Researcher: Which surface of this CBS domain-containing protein, from unclassified Rhodospirillales, does the 92-residue minibinder cover?

The target sequence is MAQSQQTIRSVMKSRTAPLATCGAGDTVQTAIELLDRHKVGALPVTDGDGRLVGIISQRDVIRGLAEKQAAVLANPVGSLMTRDVATCTPETEFEAVALLMDARHIRHLPVVEAGRVIDMVSLRDVVAHRMAEAEIEADVLREVARASGGVSAV

The starting binder is MKKKIVKFTEEEFLDLIDSNDDVYLYNFPDEENKLQSILVIGGLPYFLFRKDDGSYQPVVYEDSDLEPGEYPSEEQLEEFKKAAKEFSEENQ

Co-folded model of the target and the binder:
């Protein structure tokens, strides 16, 4: 287990583009445009100080459209967003994120540092990391085998 | 014959996750206490199987008793874990 304590900071590369967010007073139409433009499944909803007040997802939008059809587009994001949002920090272990997503049945987890939302981890990111983790593990085992004269591993 | 093994590239699997609303992640330790995952997408269990080169092969069994959007019972999760282990042993 070469990297049993990988954190969000160590796995997530430096973001060069600003994180897509919206405000609770934005329209649902605006949120839809941002979701599509940035190709993301959810947006953190923040206040004027960058603090998390909710999350709005494709699910929330679809539910709103099913209930109110086109009328929902003019509603504020705050009327559809999820307010009870689990979060993590850059120091959270990556495996703890996977466990939290499982326990809460969630696909997106805002990353908060110093009271501000700085990033978002998705289920897609977790799966991608799991696939890459196997490659890292194999590299470590090959180095151990080389140093140890061929001790077998699975 | 009822069990169909469908293989995915990494990109195809990630696109499948992105395009589906009913994705559930289940974590469990394997025999070496490494954390493993099964994803239930649209009522079907997807497994990540470790290949000889260290990469993972996402696969699915299309024969599942789950309805789309249904949360698996503990018994169903154990069946999924057993199937994953059997597939891994057959493909190593």
């Amino acid at each position: 287990m070469a990297q049993s304590q990988q954190t969000i900071r160590s796995v997530m590369k430096s973001r060069t583009a600003p994180l897509a967010t919206c405000g609770a007073g934005d329209t649902v139409q605006t949120a839809i445009e941002l979701l599509d433009r940035h190709k993301v499944g959810a947006l953190p909803v923040t206040d004027g100080d960058g603090r998390l007040v909710g999350i709005i997802s494709q699910r929330d939008v679809i539910r709103g459209l099913a209930e109110k059809q086109a009328a929902v587009l003019a509603n504020p994001v705050g009327s559809l967003m999820t307010r009870d949002v689990a979060t993590c920090t850059p120091e959270t272990e990556f495996e703890a994120v996977a466990l939290l997503m499982d326990a809460r049945h969630i696909r997106h987890l805002p990353v908060v540092e110093a009271g501000r939302v700085i990033d978002m981890v998705s289920l897609r990111d977790v799966v991608a990391h799991r696939m890459a983790e196997a490659e890292i593990e194999a590299d470590v085992l090959r180095e151990v085998a080389r140093a140890s004269g061929g001790v077998s591993a699975v | 014959m009822k069990k169909k093994i469908v293989k995915f590239t990494e990109e195809e699997f990630l696109d499948l996750i992105d395009s589906n609303d009913d994705v559930y992640l289940y974590n469990f330790p394997d025999e070496e206490n490494k954390l493993q995952s099964i994803l239930v997408i649209g009522g079907l269990p997807y497994f990540l199987f470790r290949k000889d080169d260290g990469s993972y092969q996402p696969v699915v069994y299309e024969d599942s008793d789950l309805e789309p959007g249904e949360y698996p019972s503990e018994e169903q999760l154990e069946e999924f874990k057993k199937a994953a282990k059997e597939f891994s042993e057959e493909n190593q």

Modeller: A mostly helical patch, where target L123, V127 and M131 offer nonpolar surface among R59, D102, H105, R107, R124 and R130. All structures and binding changes here are computed predictions, not laboratory measurements.

Researcher: Take E31->P + S37->V in the binder. E31 has no steady target contact, and S37, on a strand, hydrogen-bonds to target R130.

Modeller: Predicted binding is reduced, and the complex cannot be placed reliably. Valine cannot make serine's hydrogen bond, but proline may also strain its loop.

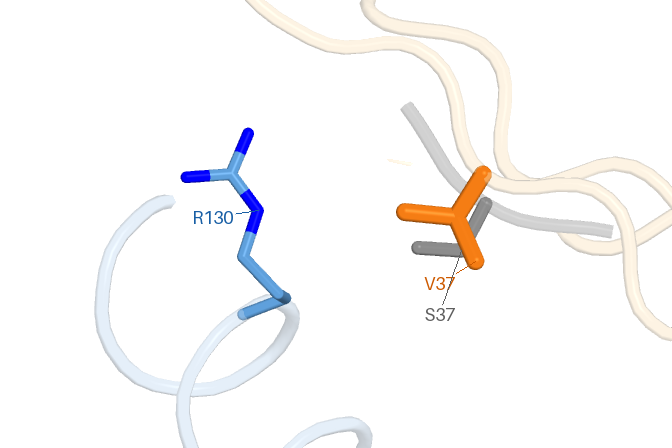
S37->V near target R130, with old side chains gray, new ones orange and target residues blue. These views use one predicted model apiece and draw its polar contacts as dashes; the text follows the consensus of the predictions, so the two can differ.

Researcher: What about Q36->L + Y56->F? Strand residue Q36 has no steady contact, while Y56 rests on target M131 and A134.

Modeller: Predicted binding is essentially unchanged. F56 keeps both contacts, suggesting the hydroxyl is dispensable, and L36 grazes target R130. The starting binder remains the working design.

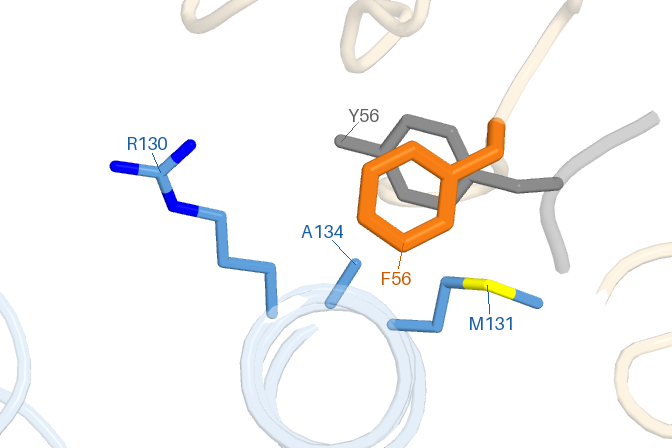
Y56->F with target R130, M131 and A134.

Researcher: And E10->D, where the binder's first helix meets target M131?

Modeller: This too leaves predicted binding about unchanged, and is set aside. The shorter acid still reaches M131.

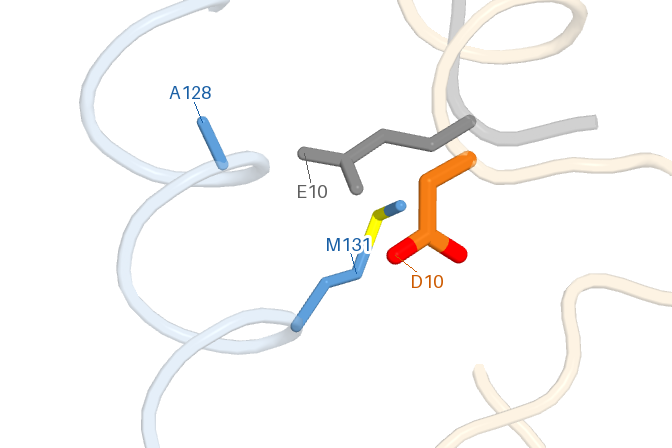
E10->D with target A128 and M131.

Researcher: Next is L14->P + I17->M + L39->I. Helix residue L14 lies against target R124, V127, A128 and M131, while I17 and strand residue L39 meet V127.

Modeller: The variant has reduced predicted binding and no dependable placement. Proline plausibly disrupts the helix, though the other replacements could contribute.

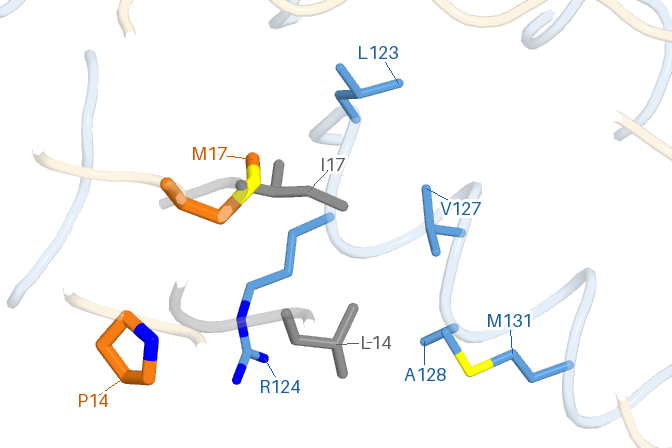
L14->P + I17->M laid onto the earlier pose, by target R124, V127, A128 and M131.

Researcher: Suppose E10->D + Y56->F come together, both at residues touching target M131?

Modeller: Predicted binding is improved, making this the working design. Both still touch M131, and binder R50 gains a hydrogen bond to its backbone. Neither replacement helped earlier, so the benefit may depend on the combination.

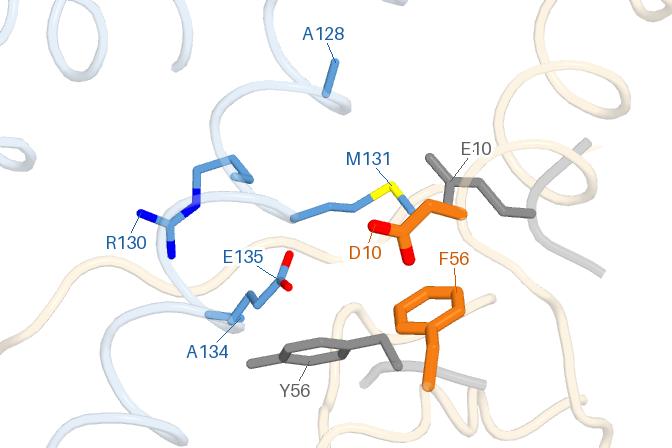
E10->D + Y56->F around target R130, M131 and A134.

Researcher: How does D18->W + D22->W + Y26->N fare? D18 forms a salt bridge with target R124, D22 brushes R59 and R107, and Y26 brushes D102.

Modeller: Predicted binding is sharply reduced, with no trustworthy arrangement of the complex. Exchanging two acids for bulky rings probably suits this arginine-rich edge poorly, although N26 may share the blame.

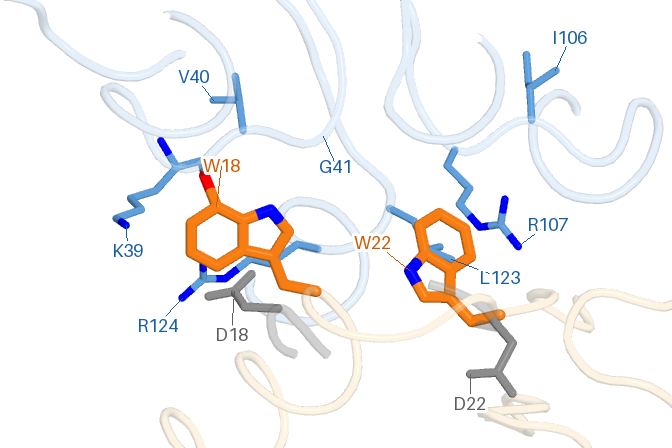
D18->W + D22->W near target R107, L123 and R124.

Researcher: Consider F8->M + Y71->I, both in loops. F8 has no steady contact, while Y71 hydrogen-bonds to target D102 and leans on H105.

Modeller: There is little change in predicted binding, so neither is kept. I71 only skims H105 and cannot make the hydrogen bond, which therefore seems expendable.

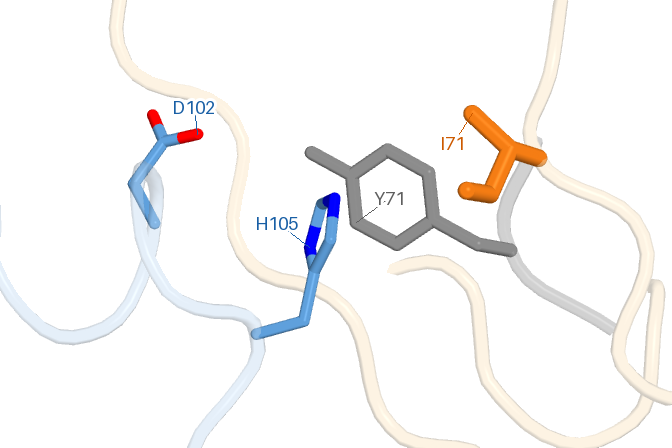
Y71->I beside target D102 and H105.

Researcher: What of V23->T, on a strand against target L123?

Modeller: Predicted binding is about unchanged, and valine stays. Threonine, similar in shape, preserves the L123 contact, and its backbone hydrogen-bonds to target R107.

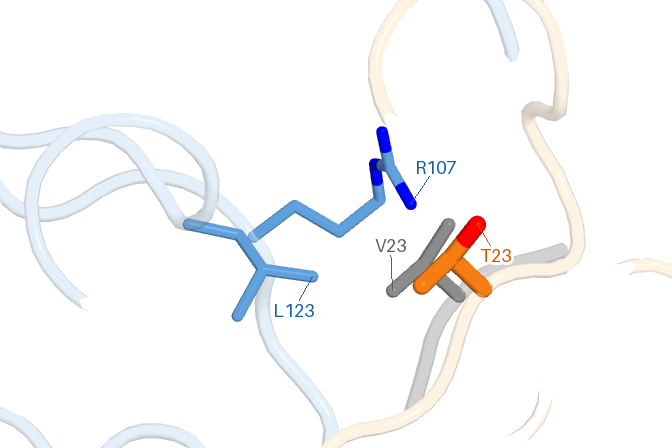
V23->T with target R107 and L123.

Researcher: Now D21->V + R50->V + Y71->I. D21 makes backbone hydrogen bonds to target R59 and R107. R50 bonds to the M131 backbone and touches A134, and Y71 meets D102 and H105.

Modeller: With improved predicted binding, this becomes the working design. V21 nestles against target Q58 and I62 and keeps the R107 bond, while V50 has no steady contact. I71 touches H105, as binder Y24 and Y26 now do. New nonpolar contact from the loop at V21 may help, but no variant isolates it.

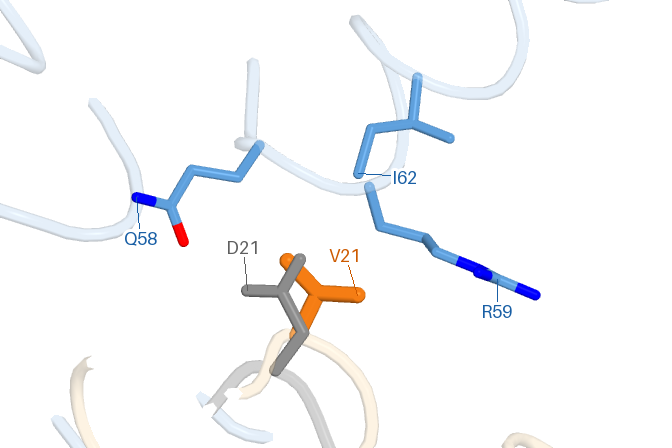
D21->V near target Q58, R59 and I62.

Researcher: Then Y24->Q + Y26->N + D52->R? Both tyrosines lie against target H105, Y24 also hydrogen-bonds to R107, and D52 grazes V154.

Modeller: Predicted binding is greatly reduced. The new side chains make only glancing contacts, and binder N27 loses hydrogen bonds to target A98 and D102. Removing both rings from H105 is a likely cause.

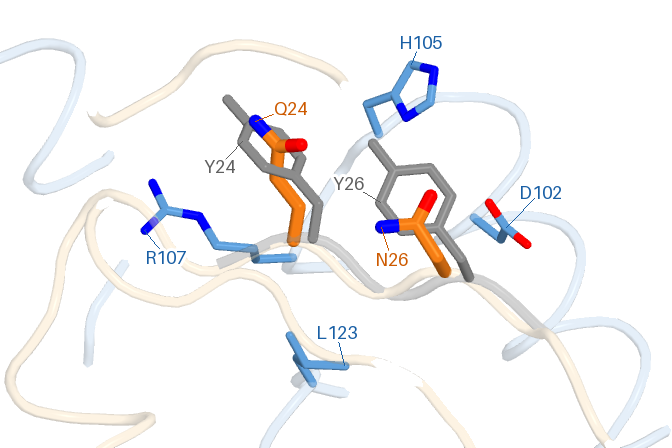
Y24->Q + Y26->N near target D102, H105, R107 and L123.

Researcher: What happens with D18->G + S37->I + D53->E? D18 pairs with target R124, S37 now just brushes R130, and D53 makes a backbone hydrogen bond to R142.

Modeller: The complex has no reliable pose, and predicted binding is much reduced. Glycine removes the salt bridge and may loosen the helix, though its share cannot be separated.

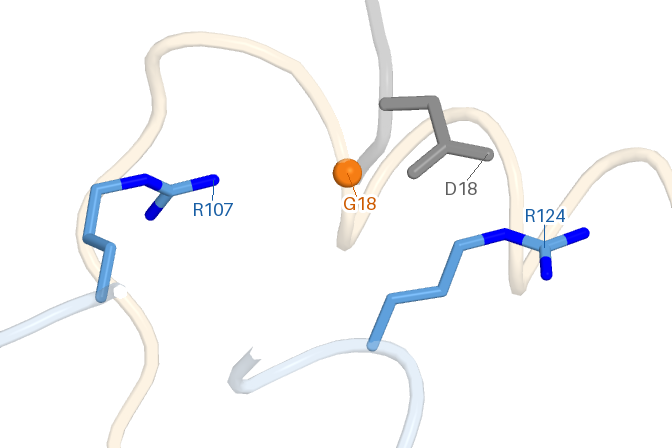
D18->G by target R107 and R124.

Researcher: And I17->A alone? That helix residue presses against target R124 and V127.

Modeller: This single replacement leaves predicted binding severely reduced and the placement uncertain. Alanine suits helices, so the loss probably reflects missing nonpolar bulk.

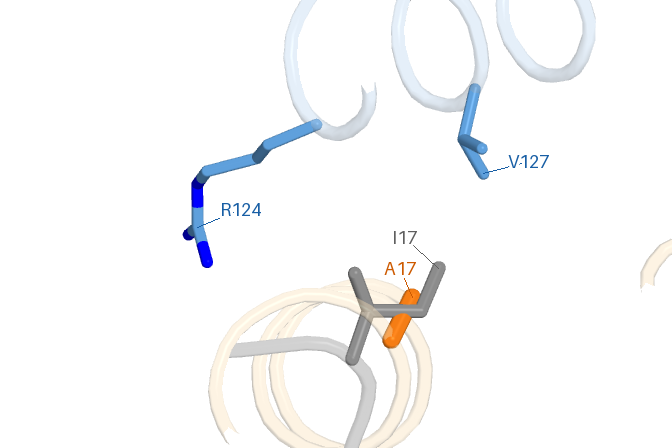
I17->A with target R124 and V127.

Researcher: Take L14->G + D52->M + G54->V. L14 covers target R124, V127, A128 and M131. D52 skims V154, and G54 skims A134, E135 and A138.

Modeller: Predicted binding is heavily reduced, and no convincing complex emerges. Like proline, glycine strips away leucine's broad contact and favors helices poorly, though V54 might also crowd the target.

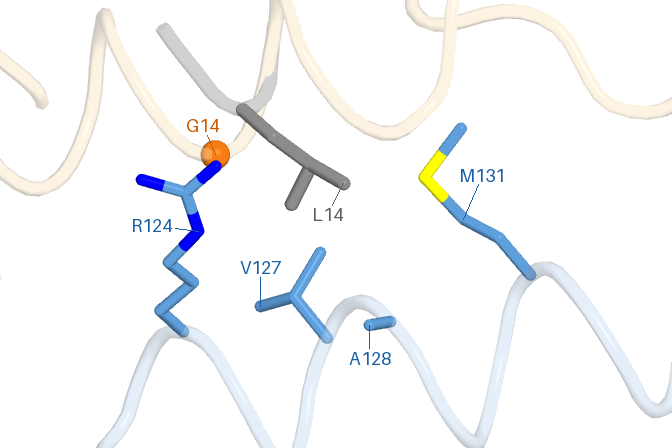
L14->G opposite target R124, V127, A128 and M131.

Researcher: What about the reversal F56->Y? The ring currently touches target R130, M131 and A134.

Modeller: Restoring tyrosine gives reduced predicted binding. It holds M131 and A134 but loses R130. The hydroxyl, tolerated in the starting binder, may fit less well in this setting.

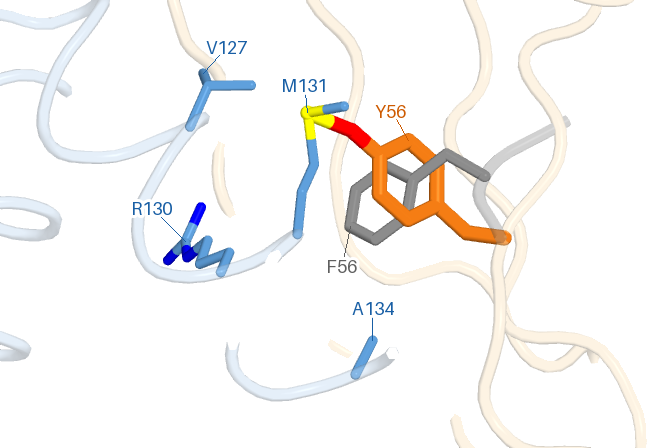
F56->Y among target V127, R130, M131 and A134.

Researcher: How about Y24->R + F56->D + I71->Q? Y24 meets target H105 and R107, F56 covers R130, M131 and A134, and I71 touches H105.

Modeller: Predicted binding is strongly reduced, and the binder shifts. R24 still reaches H105, but Q71 has no steady contact. D56 sits near target E135, so charge repulsion probably compounds the loss of the ring.

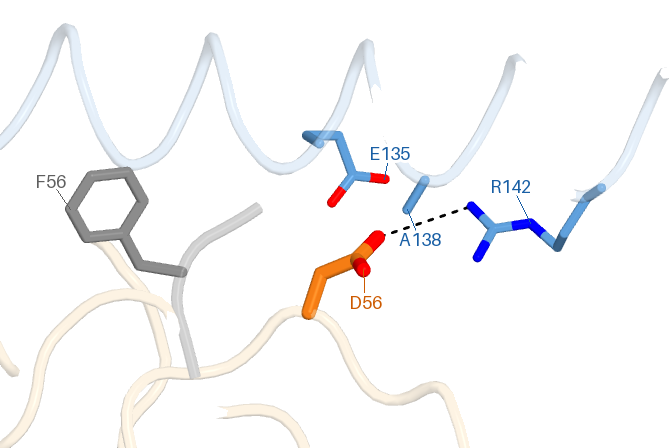
F56->D with the old binder laid onto the new pose, near target E135, A138 and R142.

Researcher: And V23->W + Y26->F, whose old side chains rest on target L123 and H105 respectively?

Modeller: The result is greatly reduced predicted binding. W23 meets H105, while F26 moves against target D102, L123, V126, V127 and R130. Binder F13 loses M131, and I17 loses R124. Tryptophan may be too large here, forcing a rearrangement that the new contacts do not repay.

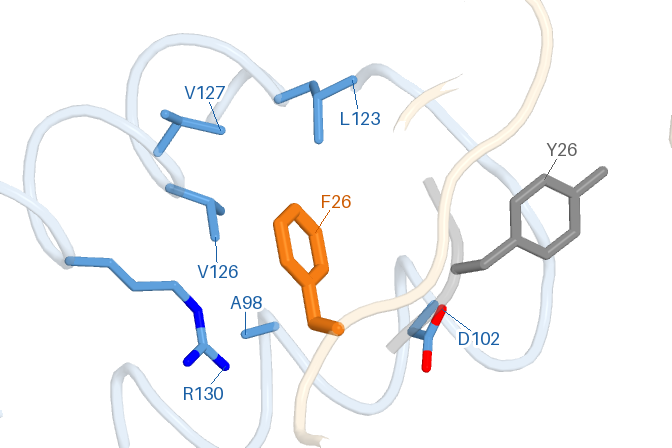
Y26->F with the old binder laid onto the new pose, near target D102, L123, V127 and R130.

Researcher: What does K3->L do? It lies on the first strand, without steady target contact.

Modeller: Predicted binding is improved, and the replacement is kept. L3 has no steady contact either. Binder I17 and N20 gain backbone hydrogen bonds to target R107, and V21 trades Q58 for R59, but the contacts do not explain how L3 helps.

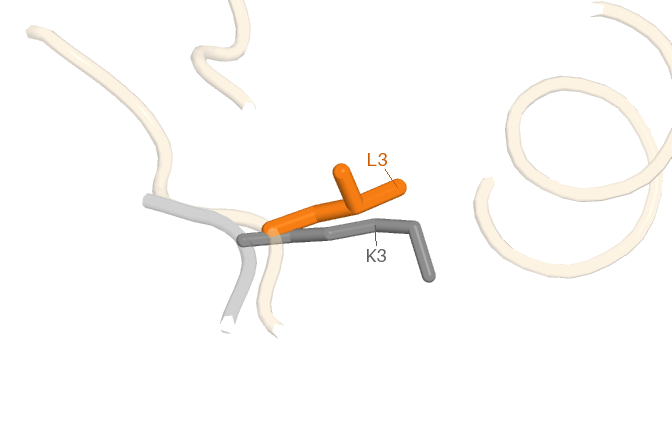
K3->L, with no target residue close enough to draw.

Researcher: Which design comes out best overall?

Modeller: That one, carrying K3->L + E10->D + D21->V + R50->V + Y56->F + Y71->I. Its predicted binding is greatly improved over the start, and its interface is modelled with confidence.

The final sequence is MKLKIVKFTDEEFLDLIDSNVDVYLYNFPDEENKLQSILVIGGLPYFLFVKDDGSFQPVVYEDSDLEPGEIPSEEQLEEFKKAAKEFSEENQ

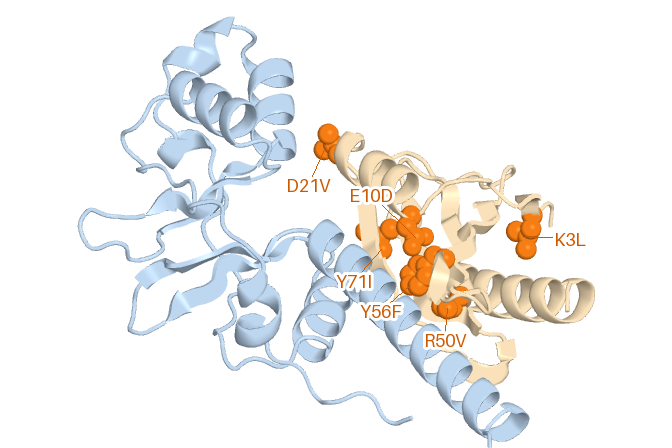
The final complex, with target pale blue, binder pale orange and side chains that differ from the start as orange spheres.

Researcher: So what does this target want from a binder?

Modeller: The predictions favor substantial nonpolar side chains at binder L14, I17 and L39 over the target patch around V127, with phenylalanine at 56 against R130 and M131. Around that, they favor an acid at 18 facing target R124, tyrosines at 24 and 26 beside H105, and N27 hydrogen-bonding to A98, D102 and R130. Valine at 21 suits target I62, and a small branched residue at 23 suits L123.

They disfavor shrinking I17 and, in the later design, restoring tyrosine at 56. On the less certain evidence of combined replacements, they also disfavor proline or glycine in the contact helix, tryptophan at 18, 22 or 23, losing both rings beside target H105, and an acid at 56 near target E135.